Interviewer: The target is a FeoA-like domain-containing protein from Pseudomonadota, from a family associated with ferrous iron transport. The binder is a nanobody of 125 residues.

The target sequence, possibly one domain of the protein, is: MNAPASPAHERIRLTGTPVGRQARIADFGDGIDPLQREQLHAYGLSAPHQVTVLQQQPMTVVLCDHVELALEHEVARNIWVEAD

The starting binder is: QVQLQESGGGLVQAGGSLRLSCTTSGFTVGLGEMSWFRQAPGEEREFVGAISGYGGTTDYADSVKGRFTISRDNAKNTFYLQMNSLKTEDTAVYYCAANRIKTKRYRDEKFYLYWGQGTQVTVSS

Backbone model:
Amino acid sequence: MNAPASPAHERIRLTGTPVGRQARIADFGDGIDPLQREQLHAYGLSAPHQVTVLQQQPMTVVLCDHVELALEHEVARNIWVEAD
Amino acid sequence: QVQLQESGGGLVQAGGSLRLSCTTSGFTVGLGEMSWFRQAPGEEREFVGAISGYGGTTDYADSVKGRFTISRDNAKNTFYLQMNSLKTEDTAVYYCAANRIKTKRYRDEKFYLYWGQGTQVTVSS
Repeated sequence: MNAPASPAHERIRLTGTPVGRQARIADFGDGIDPLQREQLHAYGLSAPHQVTVLQQQPMTVVLCDHVELALEHEVARNIWVEAD
Repeated sequence: QVQLQESGGGLVQAGGSLRLSCTTSGFTVGLGEMSWFRQAPGEEREFVGAISGYGGTTDYADSVKGRFTISRDNAKNTFYLQMNSLKTEDTAVYYCAANRIKTKRYRDEKFYLYWGQGTQVTVSS
């Protein structure tokens, strides 16, 4: 559990978002290198945009503005979201 | 930090075979997108083949289909290109490339963020 210590707060890792739910991008952790971050932003994966989680295994698959992105675990776990 | 290193290049006669290896660190083979590209002198870099899709399905450029085979060994964190029935037009610097995400646009070299330094393959007649 790597979420910030805020018991009433809704921010969680993208990997913790249930399949079928939407989540609002909040922040990117330090585990995502700058080039990967820029590429994800270019696909629209940036705060405060929403994504729909389509799958969590074997990779996290999100639908972002009509594009499906399959995210390797280290990428997905380092994306923080707020559930809606 | 993702690092890719190609090896196995060299000089081979037409009709021969060569196997290239791409050893990775900071990246788990089989969980991201991996492909081979090549660049002949004075030409643009071109797609050779990739493991595409979530299940590791392979895809190849038409010019190499049936002659080249991509495989991986997850335990060794290594990605291979077996090249058979080599032709002089296969002469190029071969690069392995990777990304931590997968998309249907895996043939586009601009999709890949991590690249090896390349290994020279020279096919003599």

Where do they meet?

Designer: The site spans target helix residues such as Q36, Q39 and L40, a strand containing A70, and loop residues including D33, L71 and E72. Both chains are numbered sequentially, without an antibody numbering scheme. All structures and outcomes here are computed, not measured.

Interviewer: Each candidate is compared with the best design so far, the reference, beginning with the starting binder. Is predicted binding lower or higher after the binder mutations Y54L and Y114N?

Designer: Lower, so the reference stays. The binder's Y114, in CDR3, hydrogen-bonds to target D33, while its Y54, in CDR2, has no steady contact. The shorter asparagine may fail to reach D33, but the candidate has no reliable pose, and the two mutations cannot be separated.

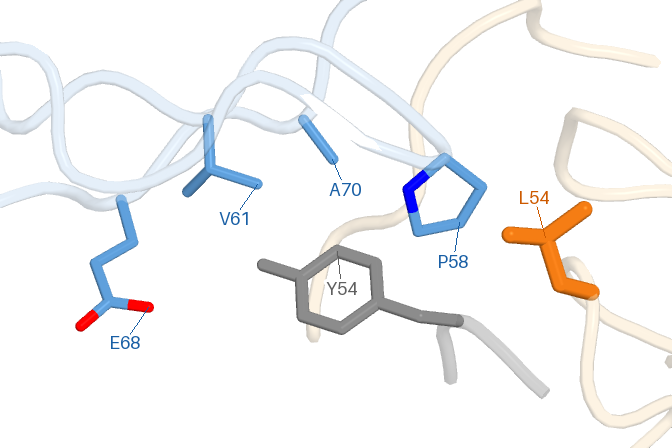
Y54L is overlaid on the reference pose, with the old side chain gray, the new one orange, and target P58, V61, E68 and A70 blue. Dashes in these pictures mark polar contacts in a single prediction; some don't hold up in repeat predictions, and the text doesn't count them.

Interviewer: Do L31Y and G32M, both in CDR1, reduce how well the binder holds the target?

Designer: No, the predicted hold becomes firmer, and this candidate becomes the reference. Binder L31 grazes target M59 and E72, whereas the tyrosine only brushes E72. Binder position 32 has no steady contact as either glycine or methionine. The larger side chains might steady the loop, but the contacts do not explain the gain.

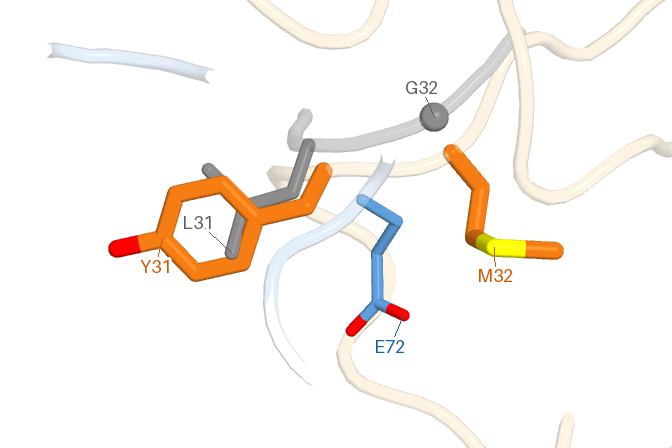
L31Y and G32M are shown with target E72.

Interviewer: Does Y54L together with I101W, in CDR3, help or hurt?

Designer: It hurts predicted binding badly. In this reference, binder Y54 rests against target P58 and M59, and binder I101 nestles against target L40, Y43 and L71. The candidate cannot be placed with confidence. Tryptophan may crowd that hydrophobic patch, though losing the tyrosine ring could also matter.

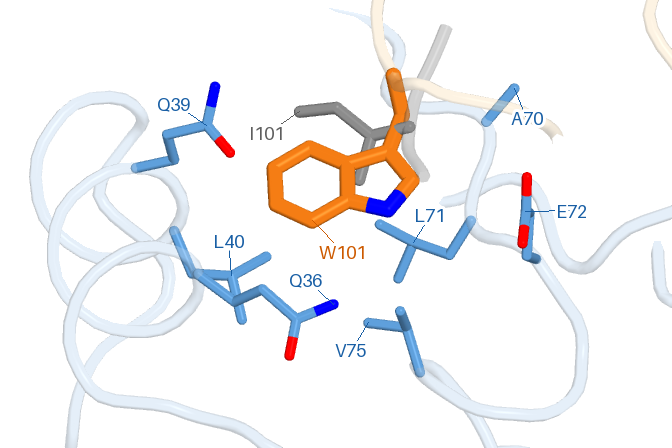
I101W is shown with target residues including Q39, L40 and L71.

Interviewer: Suppose R100N were present in CDR3. Would this be a poorer binder?

Designer: Yes, a far poorer one in the prediction. Binder R100 forms a salt bridge with target E72, pairs with its backbone, and lies against target V75. Asparagine is short and neutral, so it cannot supply the salt bridge, which may be why no dependable pose emerges.

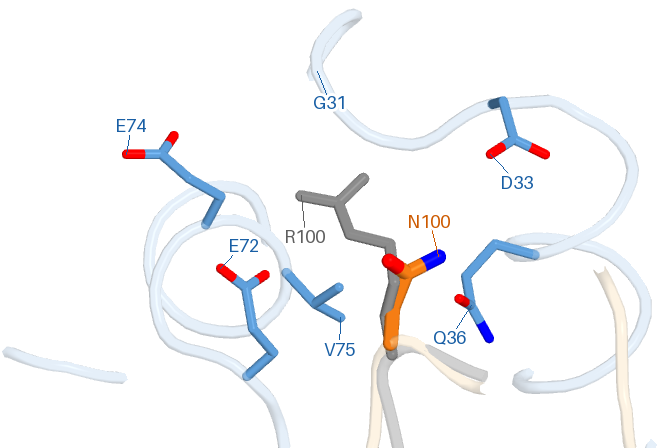
R100N is overlaid on the reference pose near target D33, E72, E74 and V75.

Interviewer: Is binding expected to be lower or higher after R100K?

Designer: Much lower. Lysine keeps the positive charge, yet the binder's placement becomes uncertain. Charge alone therefore seems insufficient. Arginine's longer reach and flat guanidinium group, which donates hydrogen bonds in several directions, probably suit the space by target E72 and V75 better.

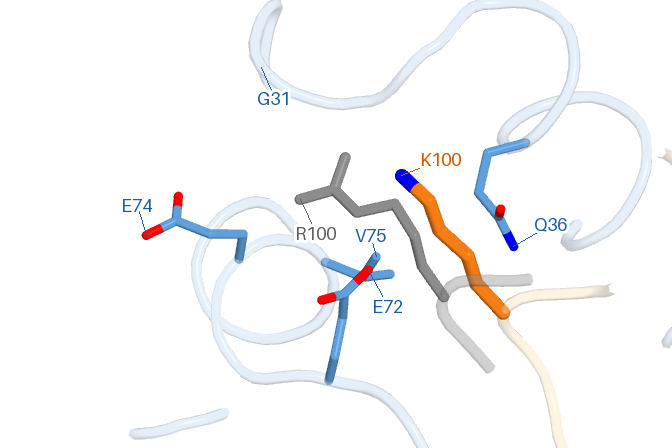
R100K is shown with target residues including Q36, E72 and V75.

Interviewer: Does I101W on its own reduce the binder's hold?

Designer: Yes, the modelled hold is greatly reduced. Isoleucine's fit against target L40, Y43 and L71 gives way to no convincing arrangement. Tryptophan is thus enough to cause a large loss without Y54L. It is hydrophobic too, so its broad, rigid ring system is the likely problem.

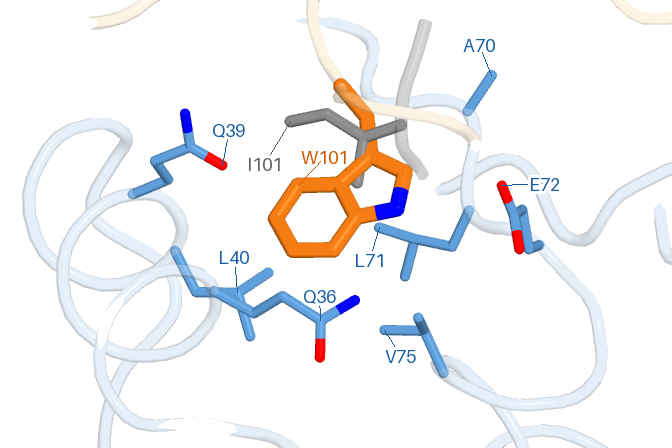
I101W appears among target residues including L40, A70, L71 and V75.

Interviewer: Does pairing I101V with K102L help or hurt?

Designer: It hurts, with a large predicted loss. Valine shortens the side chain facing the target's hydrophobic patch, while binder K102 makes a backbone hydrogen bond with the backbone of target A70. Leucine could in principle keep that bond, but there is no trustworthy pose to show whether it does.

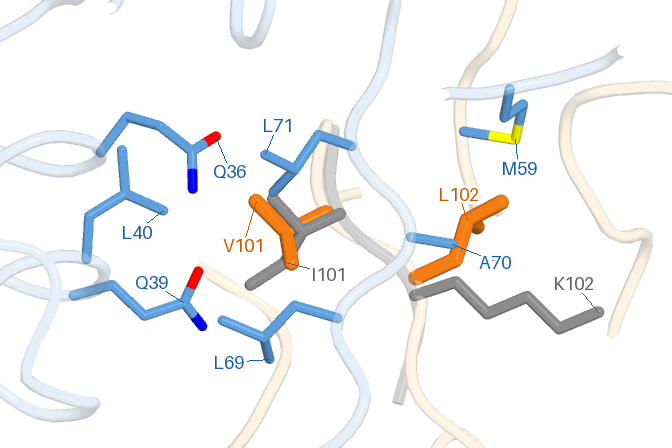
I101V and K102L are shown with target residues including L40, M59, A70 and L71.

Interviewer: Suppose only I101V were present. Would the binder be poorer?

Designer: Yes, it is predicted to be poorer. Valine still touches target L71 but loses target L40 and Y43, suggesting that isoleucine's extra carbon helps span the patch. The loss is smaller than with the pair, so K102L appears to add a cost, at least alongside valine. The reference keeps both I101 and K102.

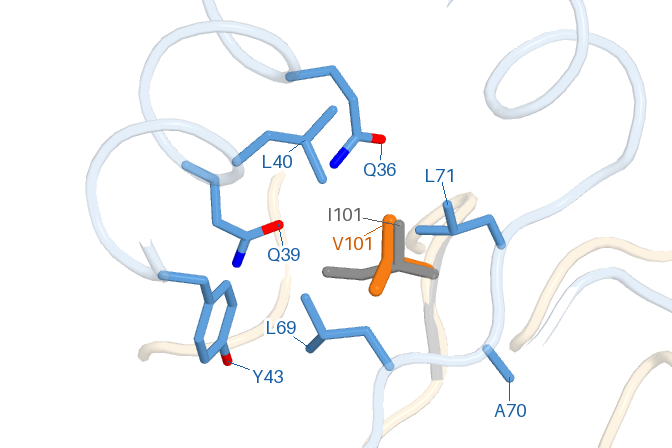
I101V is shown with target residues including L40, Y43 and L71.

Interviewer: Is computed binding lower or higher after F111L and L113F, further along CDR3?

Designer: Far lower. Binder F111 hydrogen-bonds through its backbone to target Q39, and binder L113 sits against target L35, Q36 and Q39. With both replaced, the complex is poorly defined. Phenylalanine might be too bulky against that helix, or leucine at 111 might support the loop less well.

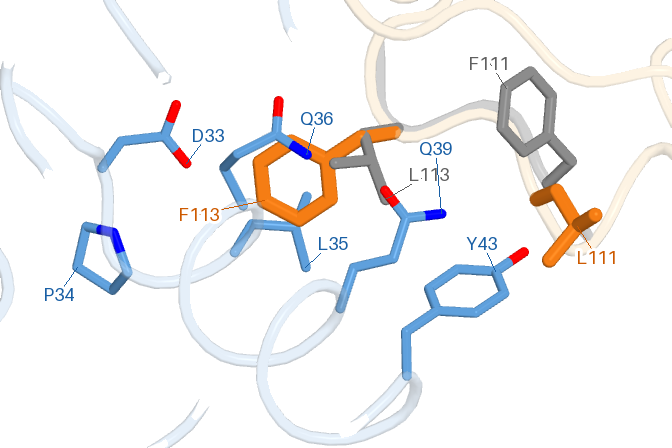
L113F and F111L are overlaid on the reference pose near target L35, Q36, Q39 and Y43.

Interviewer: Do Y54T and Y114I reduce the hold on the target?

Designer: Yes, the predicted hold drops sharply. In the reference, binder Y54 meets target P58 and M59, and binder Y114 hydrogen-bonds to target D33 and Q36. Threonine offers less packing surface, and isoleucine's side chain cannot hydrogen-bond. Either change could account for the lack of a reliable pose.

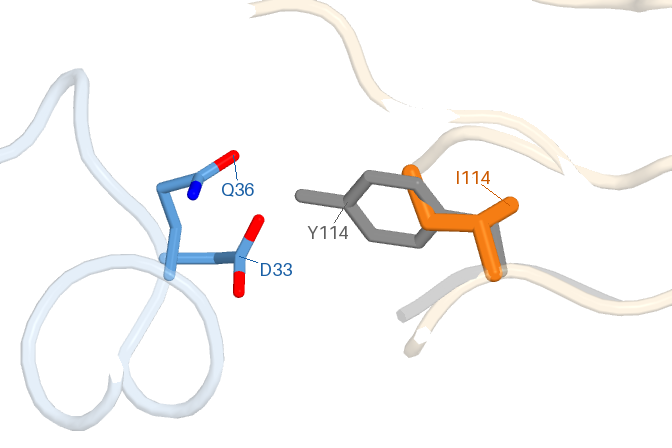
Y114I is overlaid on the reference pose beside target D33 and Q36.

Interviewer: Does R100L help or hurt?

Designer: It hurts greatly in the prediction, leaving no credible placement. Leucine could plausibly offer hydrophobic contact to target V75, but it cannot replace arginine's salt bridge with target E72. A nonpolar side chain seems ill suited to these acidic surroundings.

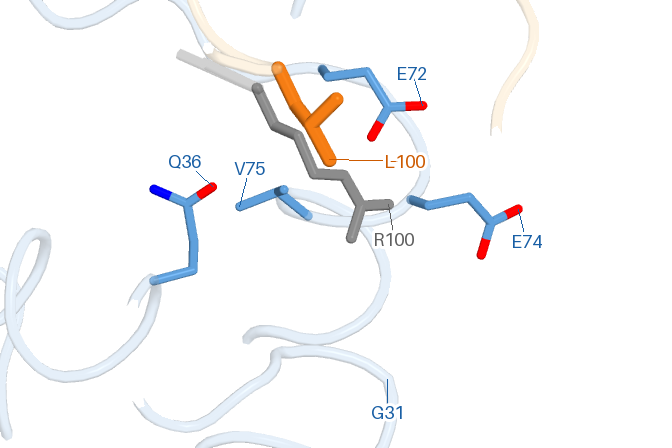
R100L is overlaid on the reference pose near target E72, E74 and V75.

Interviewer: Suppose the binder carried E33I in CDR1 and K104R in CDR3. Would it be poorer?

Designer: No, it is predicted to be far better, and both mutations join L31Y and G32M in the reference. Neither position contacts the target steadily before or after, although binder I101 gains packing against target Q39. Removing a negative charge may help near an acidic target, or the loops may settle differently. Direct contacts do not explain the gain, and neither mutation can take the credit alone.

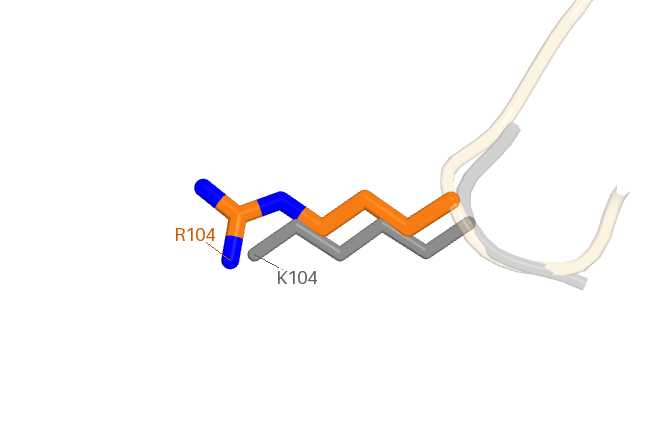
K104R is shown with no target residue close enough to be drawn.

Interviewer: Is predicted binding lower or higher after Y31F?

Designer: Much higher, making this the new reference. The mutation removes only a hydroxyl group, and either ring just skims target E72. The contact changes lie elsewhere: binder M32 now packs against target A70 and L71, and binder R100 adds a salt bridge to target D33, while binder Y54 loses target P58. Removing the hydroxyl may let CDR1 and CDR3 seat more favorably.

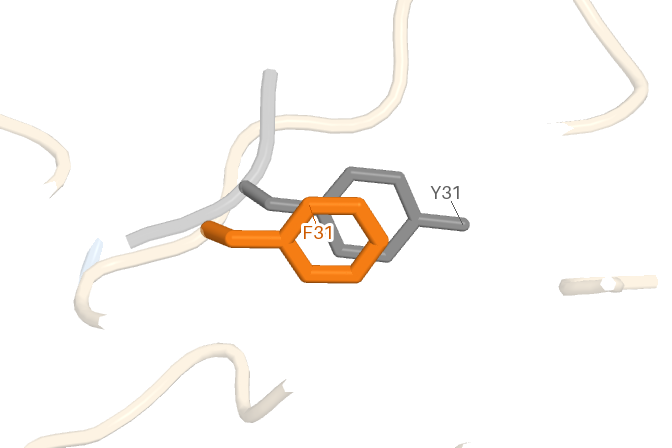
Y31F is shown without target residues, none being near enough to draw.

Interviewer: Do R100F and I101V together reduce the hold?

Designer: Yes, the computed hold is much weaker. Binder R100 now bridges target D33 and E72 and hydrogen-bonds to the backbone of target G31, which a phenylalanine side chain cannot do. Valine, already unfavorable alone in an earlier reference, probably covers target L40, Y43 and L71 less fully. No clear pose remains to separate their effects.

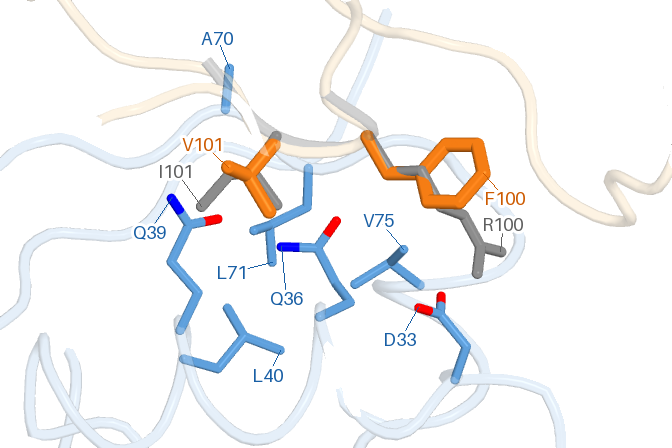
R100F and I101V are overlaid on the reference pose near target D33, L40, L71 and V75.

Interviewer: Does Y114T help or hurt?

Designer: It hurts predicted binding severely. Binder Y114 both leans on target D33 and hydrogen-bonds to it, whereas the threonine candidate has no dependable placement. Threonine also has a hydroxyl, but close to the backbone. This single mutation suggests that tyrosine's reach and ring surface matter.

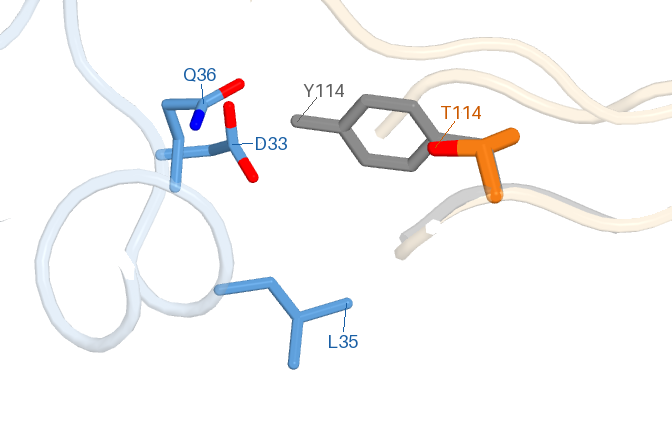
Y114T is overlaid on the reference pose beside target D33, L35 and Q36.

Interviewer: Suppose R100H and F111L were present. Would binding be poorer?

Designer: Yes, it is expected to be far poorer. Histidine is shorter than arginine and mostly uncharged at neutral pH, so it is unlikely to bridge target D33 and E72. Leucine might also disturb the backbone bond from binder position 111 to target Q39. The pose is too uncertain to confirm either idea.

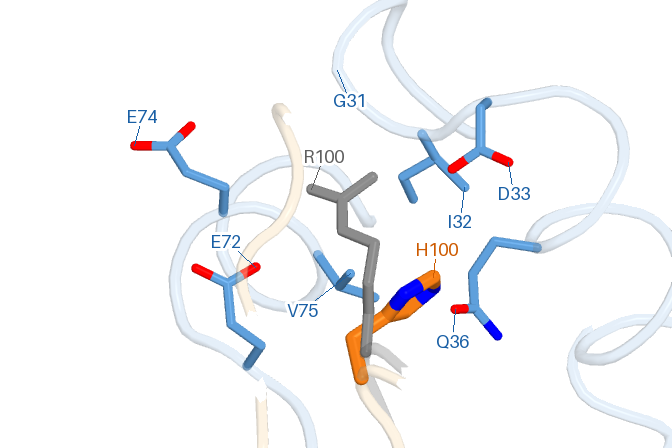
R100H is overlaid on the reference pose near target G31, D33, E72 and V75.

Interviewer: Is modelled binding lower or higher after G30N and F111R?

Designer: Far lower. Binder G30, in CDR1, makes only glancing contact with target E72, and binder F111 bonds to target Q39 through its backbone. The candidate yields no convincing complex. Glycine may permit a turn that asparagine strains, or arginine may upset packing around the phenylalanine's position.

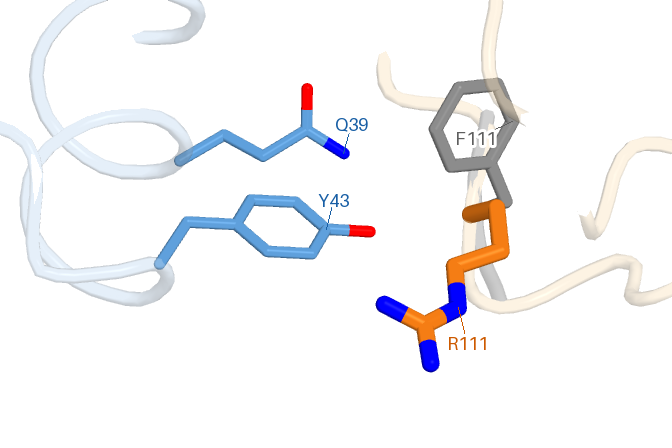
F111R is overlaid on the reference pose beside target Q39 and Y43.

Interviewer: Does F111Y reduce how well the binder holds on?

Designer: Yes, the predicted hold falls a long way. The binder shifts on the target, position 111 loses its backbone bond to target Q39 without gaining a steady contact, and binder Y114 stops packing against target D33. The added hydroxyl may be poorly accommodated where the ring supports CDR3.

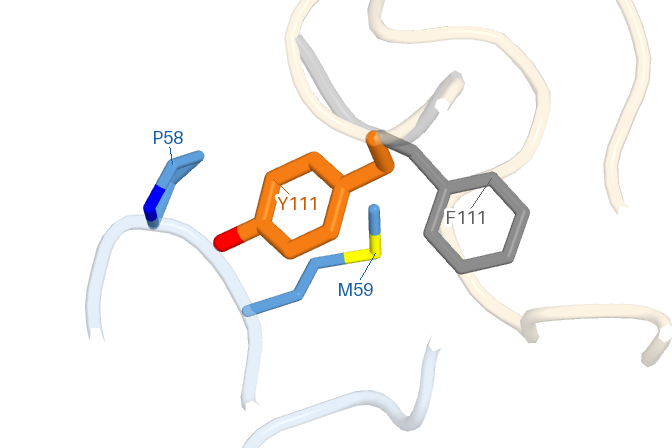
F111Y is shown with the old binder laid onto the new pose, along with target P58 and M59.

Interviewer: Which candidate ranks best overall?

Designer: The one carrying L31F, G32M, E33I and K104R relative to the start. Its predicted binding is far better than the starting binder's, and its interface is modelled with confidence.

Its sequence is: QVQLQESGGGLVQAGGSLRLSCTTSGFTVGFMIMSWFRQAPGEEREFVGAISGYGGTTDYADSVKGRFTISRDNAKNTFYLQMNSLKTEDTAVYYCAANRIKTRRYRDEKFYLYWGQGTQVTVSS

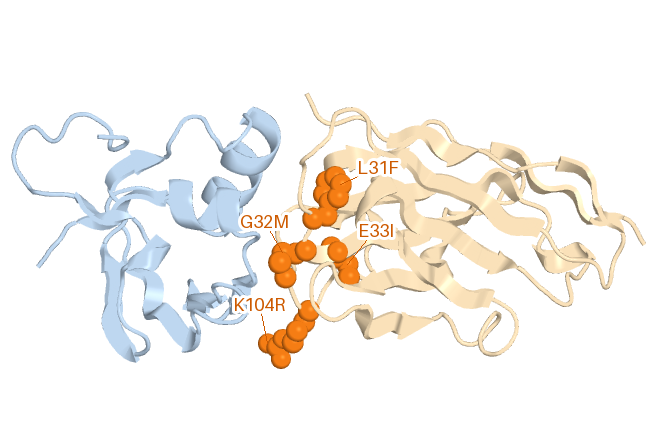
The whole final complex shows the target in pale blue and the binder in pale orange, with side chains that differ from the start as orange spheres.

Interviewer: What does this target want from a binder?

Designer: The predictions favor an interface carried mainly by CDR3. They favor arginine at binder position 100 to bridge target D33 and E72, isoleucine at 101 to span target L40, Y43 and L71, and tyrosine at 114 to reach target D33. Around these, the binder's polar N99 and aliphatic L113 engage target Q36 and Q39, its K102 backbone pairs with target A70, and its T103 meets target Y43 and V67, though none of those binder positions is varied alone.

They also favor phenylalanine over tyrosine at binder positions 31 and 111, perhaps for loop positioning. Binder M32 ends up against target M59, A70, L71 and E72, but like binder I33 and R104, it is introduced only as part of a pair.

The changes to avoid, on these predictions, are replacing binder R100, making I101 bulkier or smaller, and shortening Y114. Even conservative swaps such as R100K, I101V and F111Y are predicted to weaken binding.